User: Nuclear transport factor 2 family protein, the target here, poses a split problem. One part of the site is a greasy helical surface rich in valine, isoleucine and leucine. The other is a set of strands and loops with an arginine, a tyrosine and exposed backbone. One antibody has to satisfy both. Here are the sequences, with residues numbered sequentially along each chain.

Target: MTKAEAYVDAWRLGYKGDFFLVDQIYHVDYKSFDYRTGIEANLEDDKVITSTLNAVMTIGHFQIIYESEEFLCIECFVKRNYTEISGSEPDYAVRITAVHYQDGKIIAQKTSTNPLDFDPSEYFEWNWEDYE
Starting antibody, heavy-chain and light-chain variable domains: VH: DVQLQESGPSLVKPSQTLSLTCSVTGDSIAFGEWSWIRKFPGNRLEYMGFVDSSDRTKYNPSLKSRISITRDTSKNQYYLDLNSVTTEDTATYYCANSALNYWGQGTLVTVSA VL: DIVLTQSPATLSVTPGNSVSLSCRASQSIHAFLHWYQQKSHESPRLLIKYAKLRDSGIPSRFSGSGSGTDFTLSINSVETEDFGMYFCQQGLTNPWTFGGGTKLEIK

Here is the predicted structure of the unmutated complex.
Amino acid sequence: MTKAEAYVDAWRLGYKGDFFLVDQIYHVDYKSFDYRTGIEANLEDDKVITSTLNAVMTIGHFQIIYESEEFLCIECFVKRNYTEISGSEPDYAVRITAVHYQDGKIIAQKTSTNPLDFDPSEYFEWNWEDYE
Amino acid sequence: DVQLQESGPSLVKPSQTLSLTCSVTGDSIAFGEWSWIRKFPGNRLEYMGFVDSSDRTKYNPSLKSRISITRDTSKNQYYLDLNSVTTEDTATYYCANSALNYWGQGTLVTVSA
Amino acid sequence: DIVLTQSPATLSVTPGNSVSLSCRASQSIHAFLHWYQQKSHESPRLLIKYAKLRDSGIPSRFSGSGSGTDFTLSINSVETEDFGMYFCQQGLTNPWTFGGGTKLEIK
């Protein structure tokens, strides 16, 4: 199982609230950083944030950009589903995460989120329904 | 050490445009989302909107026809323009990052004839 | 707009005692609720994000709970520096909105 496969398997469950696999791939000293918000977090913080976001977002396709022994760069696409009050159309974004490994465990992640003017499922030919 | 500081006039006449500058040090506004918030007399806070790293904006609908938030990454500054002000726009204006964990000192703007 | 109703409006407490501040949303905001402190002549300070996560540097005597529509900020063993205004804020729906605040004052 590649690092990319393990990451995707863990977070596909993690985005649904099951962190069993997530707990197995992270280093005890792990820290994350989000360039959109400036938030530094630990794994427990990331779980709370993920659980909160899952109520209103669909996490779509993951795409591996680069993988090596100590590093993984992965992107995923997100769609904000909950506009029930504002009546706003769905928002799309891409999240690019740089993942650093130490001793076979994830020690750091840095995430950049960029809004998209287009539906990435149409452009890259996949379906949001497959990830809902 | 991220620091934000508001600057601009403290007095604006009705019907004019309120223009404020937020100067940011210790971080680059080329990344992230950068917000304006105001606090009215009586302690009511109102989120006004933000500008992001692609110059997209999202505004409070109550202000949408009057508000403009822009930025100049070469100066590491972003701006608020609020058109056609009335005395009801008298407030302390804050700039902040969108996580709202870094705020400027606030600047009181009075709208009065 | 989502209305956040904070209660009580004013809370008088002797230092050393514990208090709870309430924030109620007019509709479900899941866990998109944040808490701020503002002392006289200061800018707001983020305390709690996503209903229960302390921001960096926030003392452990501050804690948050709740989801959906009912949220609580708890201050265990209030200290003299804790007096001031407390605001909740929802970050789910544009426009983001704040509660009317609770003033925490010395008894």

How does the antibody divide the work, and how far can the answers be trusted?

Model: The light-chain covers the greasy helices: its Phe32, Tyr50 and Leu53 lie against target residues such as Val48, Ile49, Thr52 and Leu53. The heavy-chain faces the strands and loops, where its Glu33 forms a salt bridge with target Arg36. Structures and outcomes alike come from a computer model; they are plausible, but no experiment has checked them.

User: Start with heavy-chain G32A, in CDR-H1. What does Gly32 do beforehand?

Model: It only grazes target Tyr35 and Arg36. With the substitution, the candidate is a far better predicted binder, and it becomes the template. Ala32 makes the same light contacts, while heavy-chain Asn97 gains a side-chain hydrogen bond to the backbone of target Thr37. That is a modest change, and the contacts don't account for so large a gain.

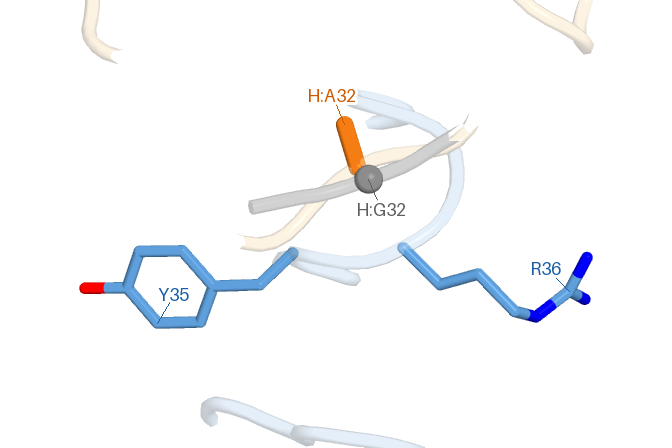
Heavy-chain G32A, with the old residue in gray, the new one in orange and target residues Tyr35 and Arg36 in blue. Only one of the repeated predictions is pictured each time, with dashes for its possible hydrogen bonds; a bond that most other predictions lack is treated as absent in the text.

User: Asn97, in CDR-H3, now has that hydrogen bond to Thr37. What about heavy-chain N97W?

Model: This candidate is a better predicted binder than the template and replaces it. Trp97 lies against target Phe33, Thr37 and Gly38, and its side chain hydrogen-bonds to the backbone of Tyr35 and Arg36. The whole pose shifts, and light-chain Asn94 loses a backbone hydrogen bond to target Ser86. A likely reason for the gain is that a large aromatic side chain covers more nonpolar surface than asparagine can.

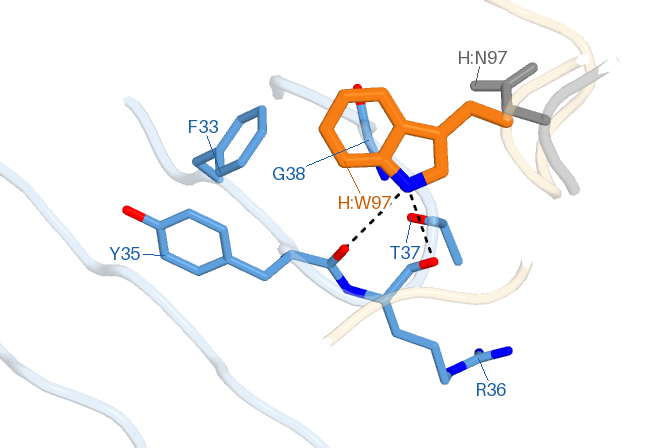
Heavy-chain N97W beside target residues Phe33, Tyr35, Arg36, Thr37 and Gly38.

User: In CDR-H2, heavy-chain Asp52 sits at the margin, just reaching target Pro115. Does D52E change anything?

Model: Hardly. The candidate is about as good a predicted binder, so the template stays. Glu52 keeps the negative charge and the same slight contact with Pro115, which probably explains the small effect.

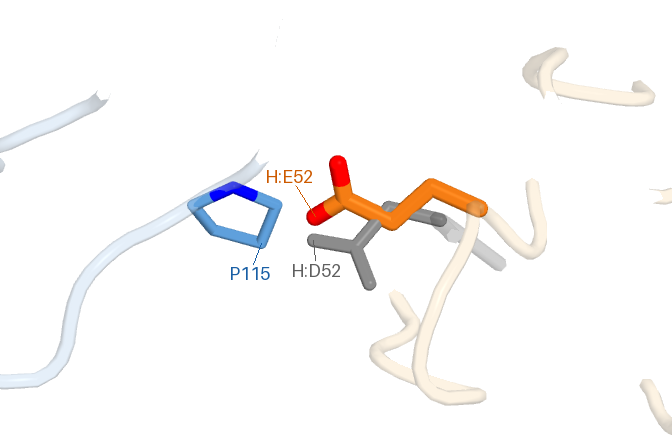
Heavy-chain D52E near target residue Pro115.

User: Now three heavy-chain substitutions together: E33P, S53P and R56F. What is at stake?

Model: Glu33 has the salt bridge to target Arg36 and also pairs with it backbone to backbone. Ser53 lightly touches Thr113, Asn114 and Pro115, and Arg56 lies against Pro115. The combined candidate is a far poorer predicted binder, and the template is kept. The model no longer settles on a reliable placement, so there are no new contacts to interpret. Losing the negative charge opposite Arg36 may contribute, but the three changes can't be separated.

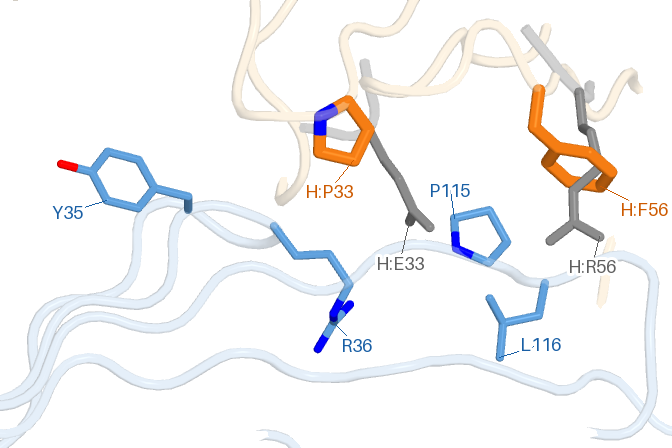
Heavy-chain E33P and R56F, with target residues Tyr35, Arg36, Pro115 and Leu116.

User: On the light-chain, Leu53 in CDR-L2 rests on target Asp45, Val48 and Ile49. What does L53Y do there?

Model: It makes a far poorer predicted binder, and the template doesn't change. Tyr53 holds on to Val48 but loses Asp45 and Ile49, and neighboring light-chain Lys52 loses its own contact with Val48. Light-chain Leu92 picks up target Tyr82, without rescuing the prediction. The bulkier, more polar tyrosine seems to suit this greasy spot less well than leucine.

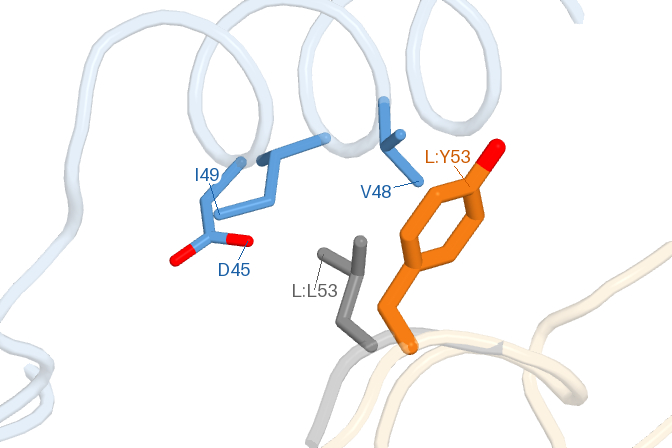
Light-chain L53Y against target residues Asp45, Val48 and Ile49.

User: Another trio, all heavy-chain: F31M, A32G and A99G. The second undoes the earlier change at position 32. What do the old residues touch?

Model: Phe31 brushes Tyr35, Arg36, Ser112 and Thr113 on the target, and Ala32 packs against Arg36. Ala99 pairs with Thr37 through the backbone and rests on Thr37 and Ile39. Together, the substitutions give a better predicted binder, which becomes the template. Met31 now packs on Tyr35, as does Trp97; Gly32 makes only light contact; Gly99 keeps the backbone pairing. Heavy-chain Asn101 reaches Ile39, and light-chain Lys49 hydrogen-bonds to the backbone of Glu40. Smaller residues at 32 and 99 may leave more room for neighbors, but no single change can claim the gain.

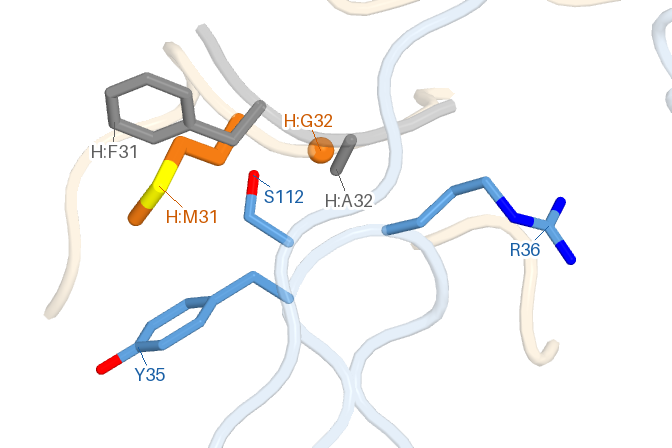
Heavy-chain F31M and A32G around target residues Tyr35, Arg36 and Ser112.

User: What of heavy-chain T57I, in CDR-H2, where Thr57 has no steady contact with the target?

Model: The candidate is neither a better nor a poorer predicted binder to any clear degree, and the template remains. Ile57 has no steady target contact either, so its greasier side chain probably has nothing to act on.

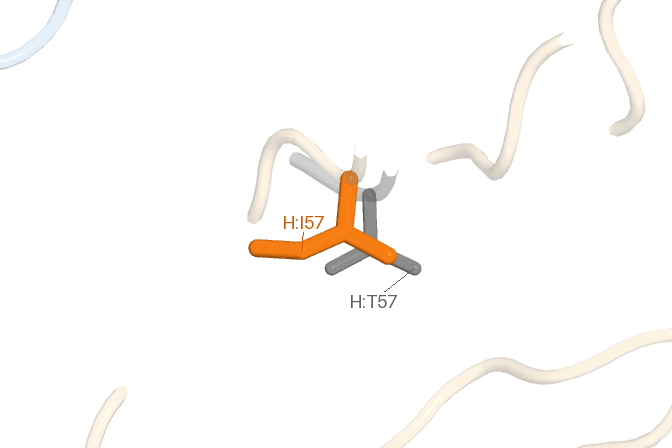
Heavy-chain T57I, with no target residue close enough to be drawn.

User: And N101H in CDR-H3? Heavy-chain Asn101 hydrogen-bonds to the backbone of target Gly38 and packs on Ile39.

Model: His101 loses both interactions and merely skims those two residues, yet the candidate is about as good a predicted binder as the template, which stands. The contacts alone would suggest a loss, so they don't explain this result.

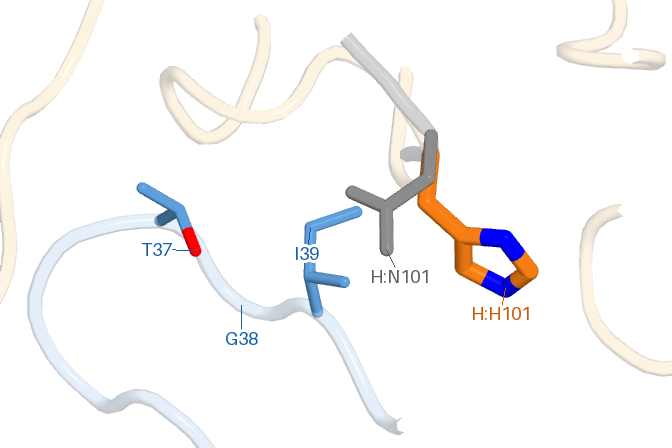
Heavy-chain N101H near target residues Thr37, Gly38 and Ile39.

User: Light-chain His30, in CDR-L1, leans on target Ala55. Does H30Y alter that?

Model: Tyr30 leans on Ala55 just as His30 does, and as a predicted binder the candidate is level with the template, which is retained. One aromatic ring appears to stand in for the other.

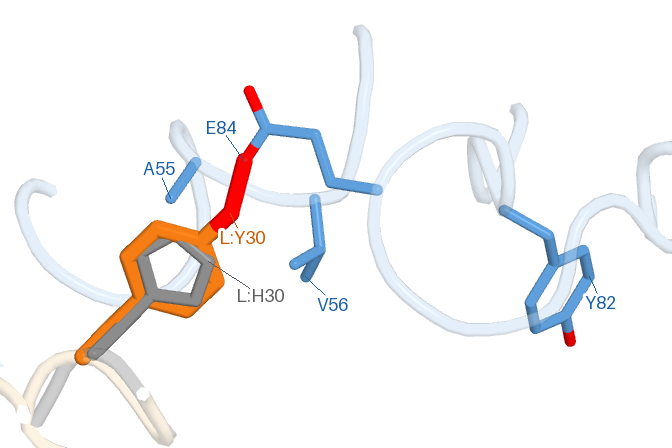
Light-chain H30Y, with target residues Ala55, Val56, Tyr82 and Glu84.

User: Next is light-chain T93L in CDR-L3, where Thr93 makes slight contact with target Glu84.

Model: Leu93 packs on Ile85 and Ser86 instead. Even so, the candidate is not clearly a better predicted binder, and the template holds. The larger greasy side chain finds more to touch, but the prediction gives little credit for it.

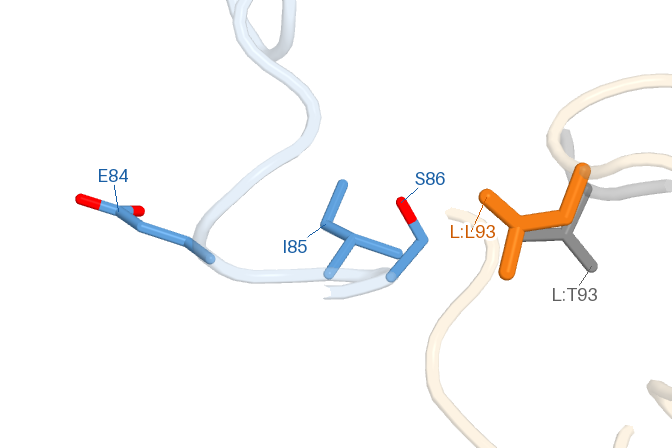
Light-chain T93L beside target residues Glu84, Ile85 and Ser86.

User: Heavy-chain Ser53 came up earlier in a group. Alone, how does S53T fare, given its light touch on Thr113, Asn114 and Pro115?

Model: About evenly: the candidate is as good a predicted binder as the template, and nothing is carried forward. Thr53 gains a hydrogen bond to target Asn114. Serine and threonine both carry a hydroxyl, so this is a mild change in chemistry.

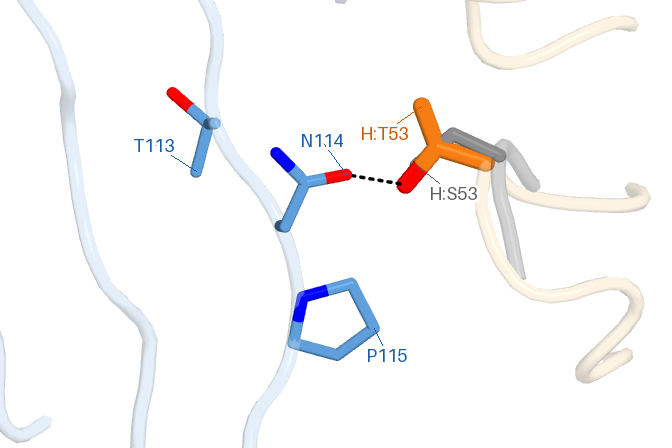
Heavy-chain S53T by target residues Thr113, Asn114 and Pro115.

User: Light-chain Ala31, in CDR-L1, grazes target Thr52. What if it becomes glycine, A31G?

Model: Gly31 still grazes Thr52, and the candidate is essentially an equal predicted binder. The template is unchanged. Only a methyl group is removed, which fits the small effect.

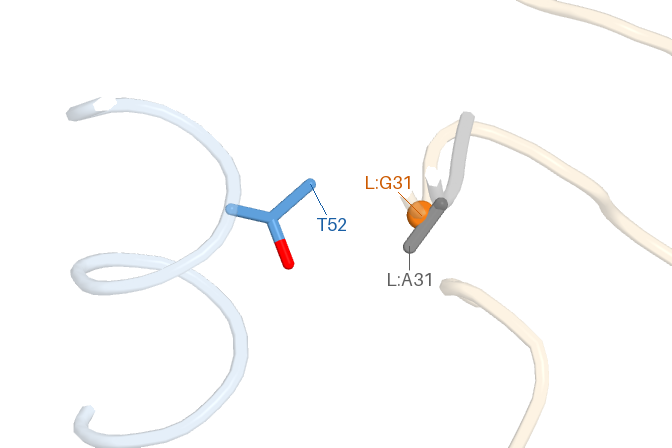
Light-chain A31G facing target residue Thr52.

User: Light-chain Lys52, in CDR-L2, lies along target Val48. Does K52S cost anything?

Model: Little, it seems. Ser52 is too short to keep more than a faint contact with Val48, but the candidate is about as good a predicted binder, and the template stays in place. Lysine's reach across Val48 therefore looks dispensable in the model.

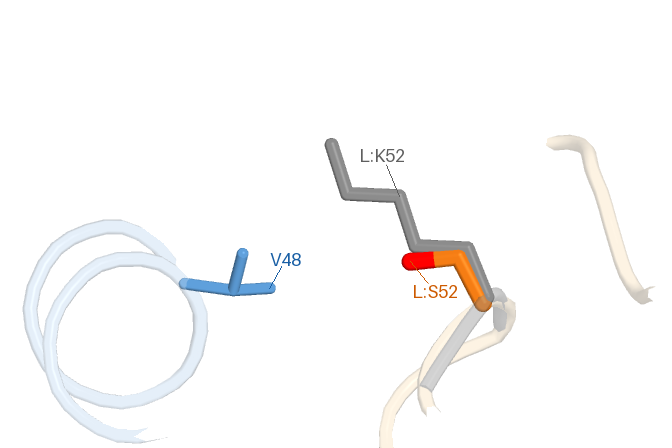
Light-chain K52S next to target residue Val48.

User: Back to light-chain Leu53, on Asp45, Val48 and Ile49. This time the substitution is L53I.

Model: Ile53 packs on the same three target residues. The candidate is on a par with the template as a predicted binder, so the template is kept. Isoleucine matches leucine in size and greasiness, a likely reason it is tolerated where tyrosine is not.

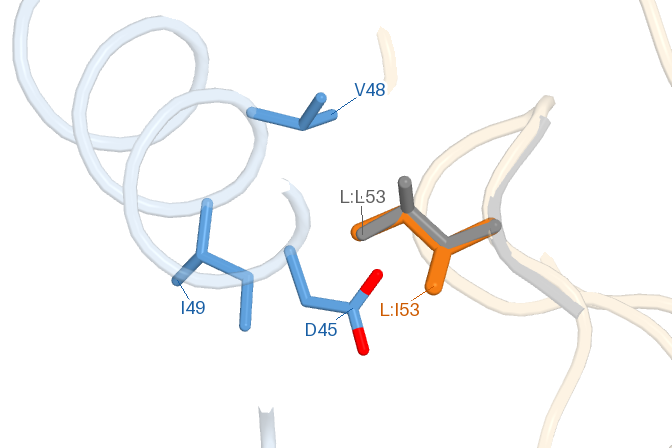
Light-chain L53I on target residues Asp45, Val48 and Ile49.

User: Heavy-chain position 32 again. Gly32 touches Tyr35 and Arg36 only lightly; what does G32Y bring?

Model: A far poorer predicted binder, so the template survives. Tyr32 does pack on target Tyr35, but Trp97 loses both its packing on Tyr35 and its hydrogen bond to that residue's backbone. Heavy-chain Ser54 also leaves Pro115. The new ring's bulk probably displaces better-placed neighbors.

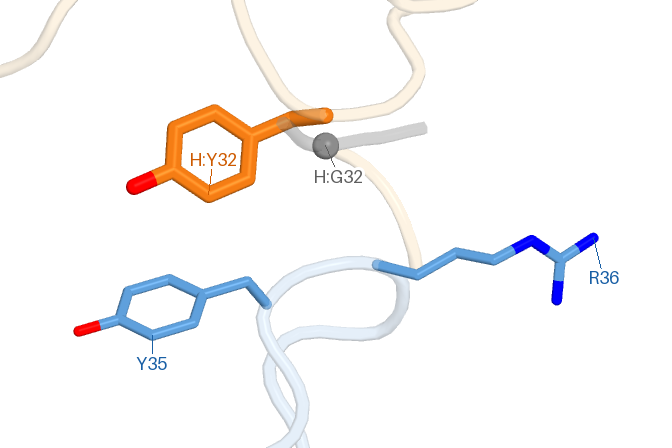
Heavy-chain G32Y close to target residues Tyr35 and Arg36.

User: Three heavy-chain substitutions at once: D27G, G32V and W97E. What do they replace?

Model: Asp27 skims Tyr35, and Gly32 skims Tyr35 and Arg36. Trp97 packs on Phe33, Tyr35, Thr37 and Gly38, with hydrogen bonds to the backbone of Tyr35 and Arg36. The candidate is a far poorer predicted binder, leaving the template as it was, and the model finds no dependable pose. Swapping a large aromatic for a small charged side chain at 97 plausibly hurts, though the trio hides each share.

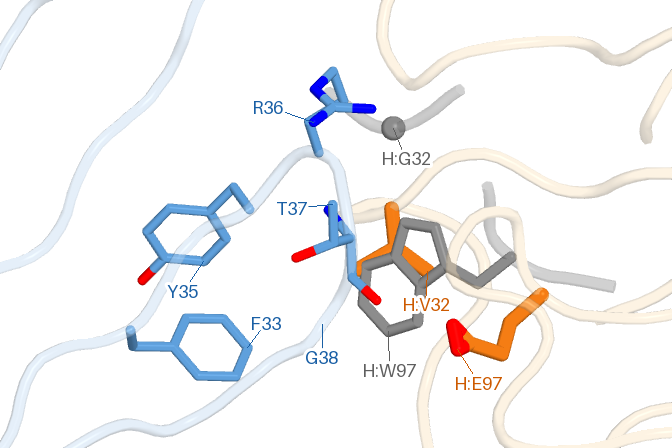
Heavy-chain G32V and W97E, with target residues Phe33, Tyr35, Arg36, Thr37 and Gly38.

User: And heavy-chain F50L, in CDR-H2, where Phe50 has no steady contact with the target?

Model: Leu50 has none either. The candidate is about the same as a predicted binder, and the template is not replaced. Exchanging one greasy residue for another away from the contacts would be expected to matter little.

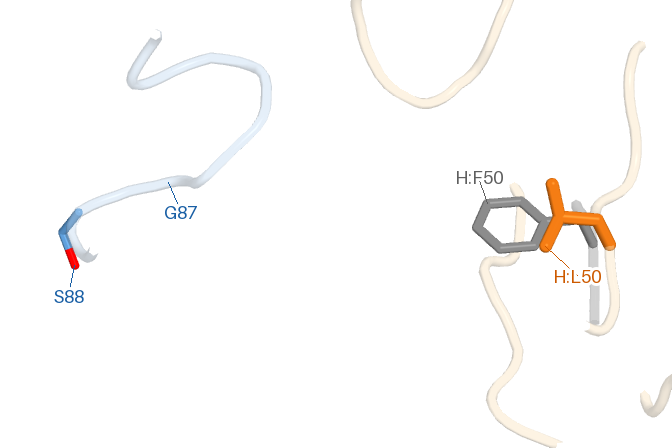
Heavy-chain F50L, with target residues Gly87 and Ser88 nearby.

User: Which design is the best overall, then?

Model: The template formed by F31M, A32G and A99G. Relative to the start, it carries heavy-chain F31M, N97W and A99G, with Gly32 restored, and it is a far better predicted binder.

Best design, heavy-chain and light-chain variable domains: VH: DVQLQESGPSLVKPSQTLSLTCSVTGDSIAMGEWSWIRKFPGNRLEYMGFVDSSDRTKYNPSLKSRISITRDTSKNQYYLDLNSVTTEDTATYYCAWSGLNYWGQGTLVTVSA VL: DIVLTQSPATLSVTPGNSVSLSCRASQSIHAFLHWYQQKSHESPRLLIKYAKLRDSGIPSRFSGSGSGTDFTLSINSVETEDFGMYFCQQGLTNPWTFGGGTKLEIK

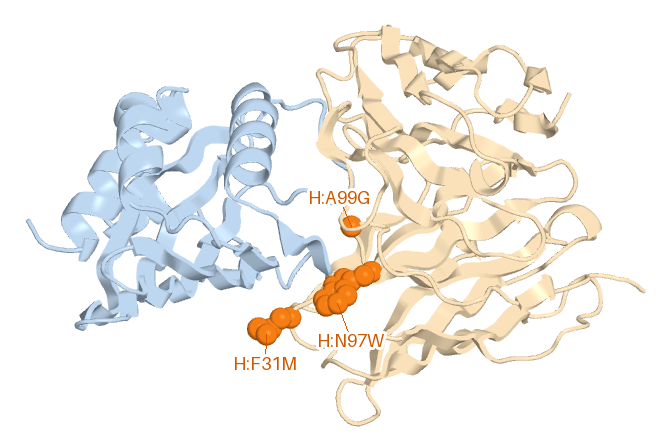
The whole final complex, with the target in pale blue, the antibody in pale orange and the side chains that differ from the start as orange spheres.

User: So what does this target want from a binder?

Model: The predictions favor a large aromatic at heavy-chain 97, where tryptophan covers Phe33, Tyr35, Thr37 and Gly38; glutamate there fails, though only in company. They favor a small residue at heavy-chain 32. Glycine and alanine both appear in improved designs, while tyrosine is strongly disfavored. Met31 and Gly99 look favorable, but they arrive together, so their separate worth is unknown.

Keeping an acid at heavy-chain 33, opposite target Arg36, is sensible, although its loss is tested only alongside other changes. On the helices, light-chain 53 wants a mid-sized greasy side chain: leucine or isoleucine, not tyrosine. Light-chain Phe32 and Tyr50 also cover this surface, but neither is tested.

Elsewhere the model is tolerant. Single changes at light-chain 30, 31, 52 and 93, or heavy-chain 50, 52, 53, 57 and 101, barely move the prediction, even when contacts come or go. The main things to avoid are bulk at heavy-chain 32 and at light-chain 53. An added contact is no guarantee of a better predicted binder, especially if it costs a neighbor its place.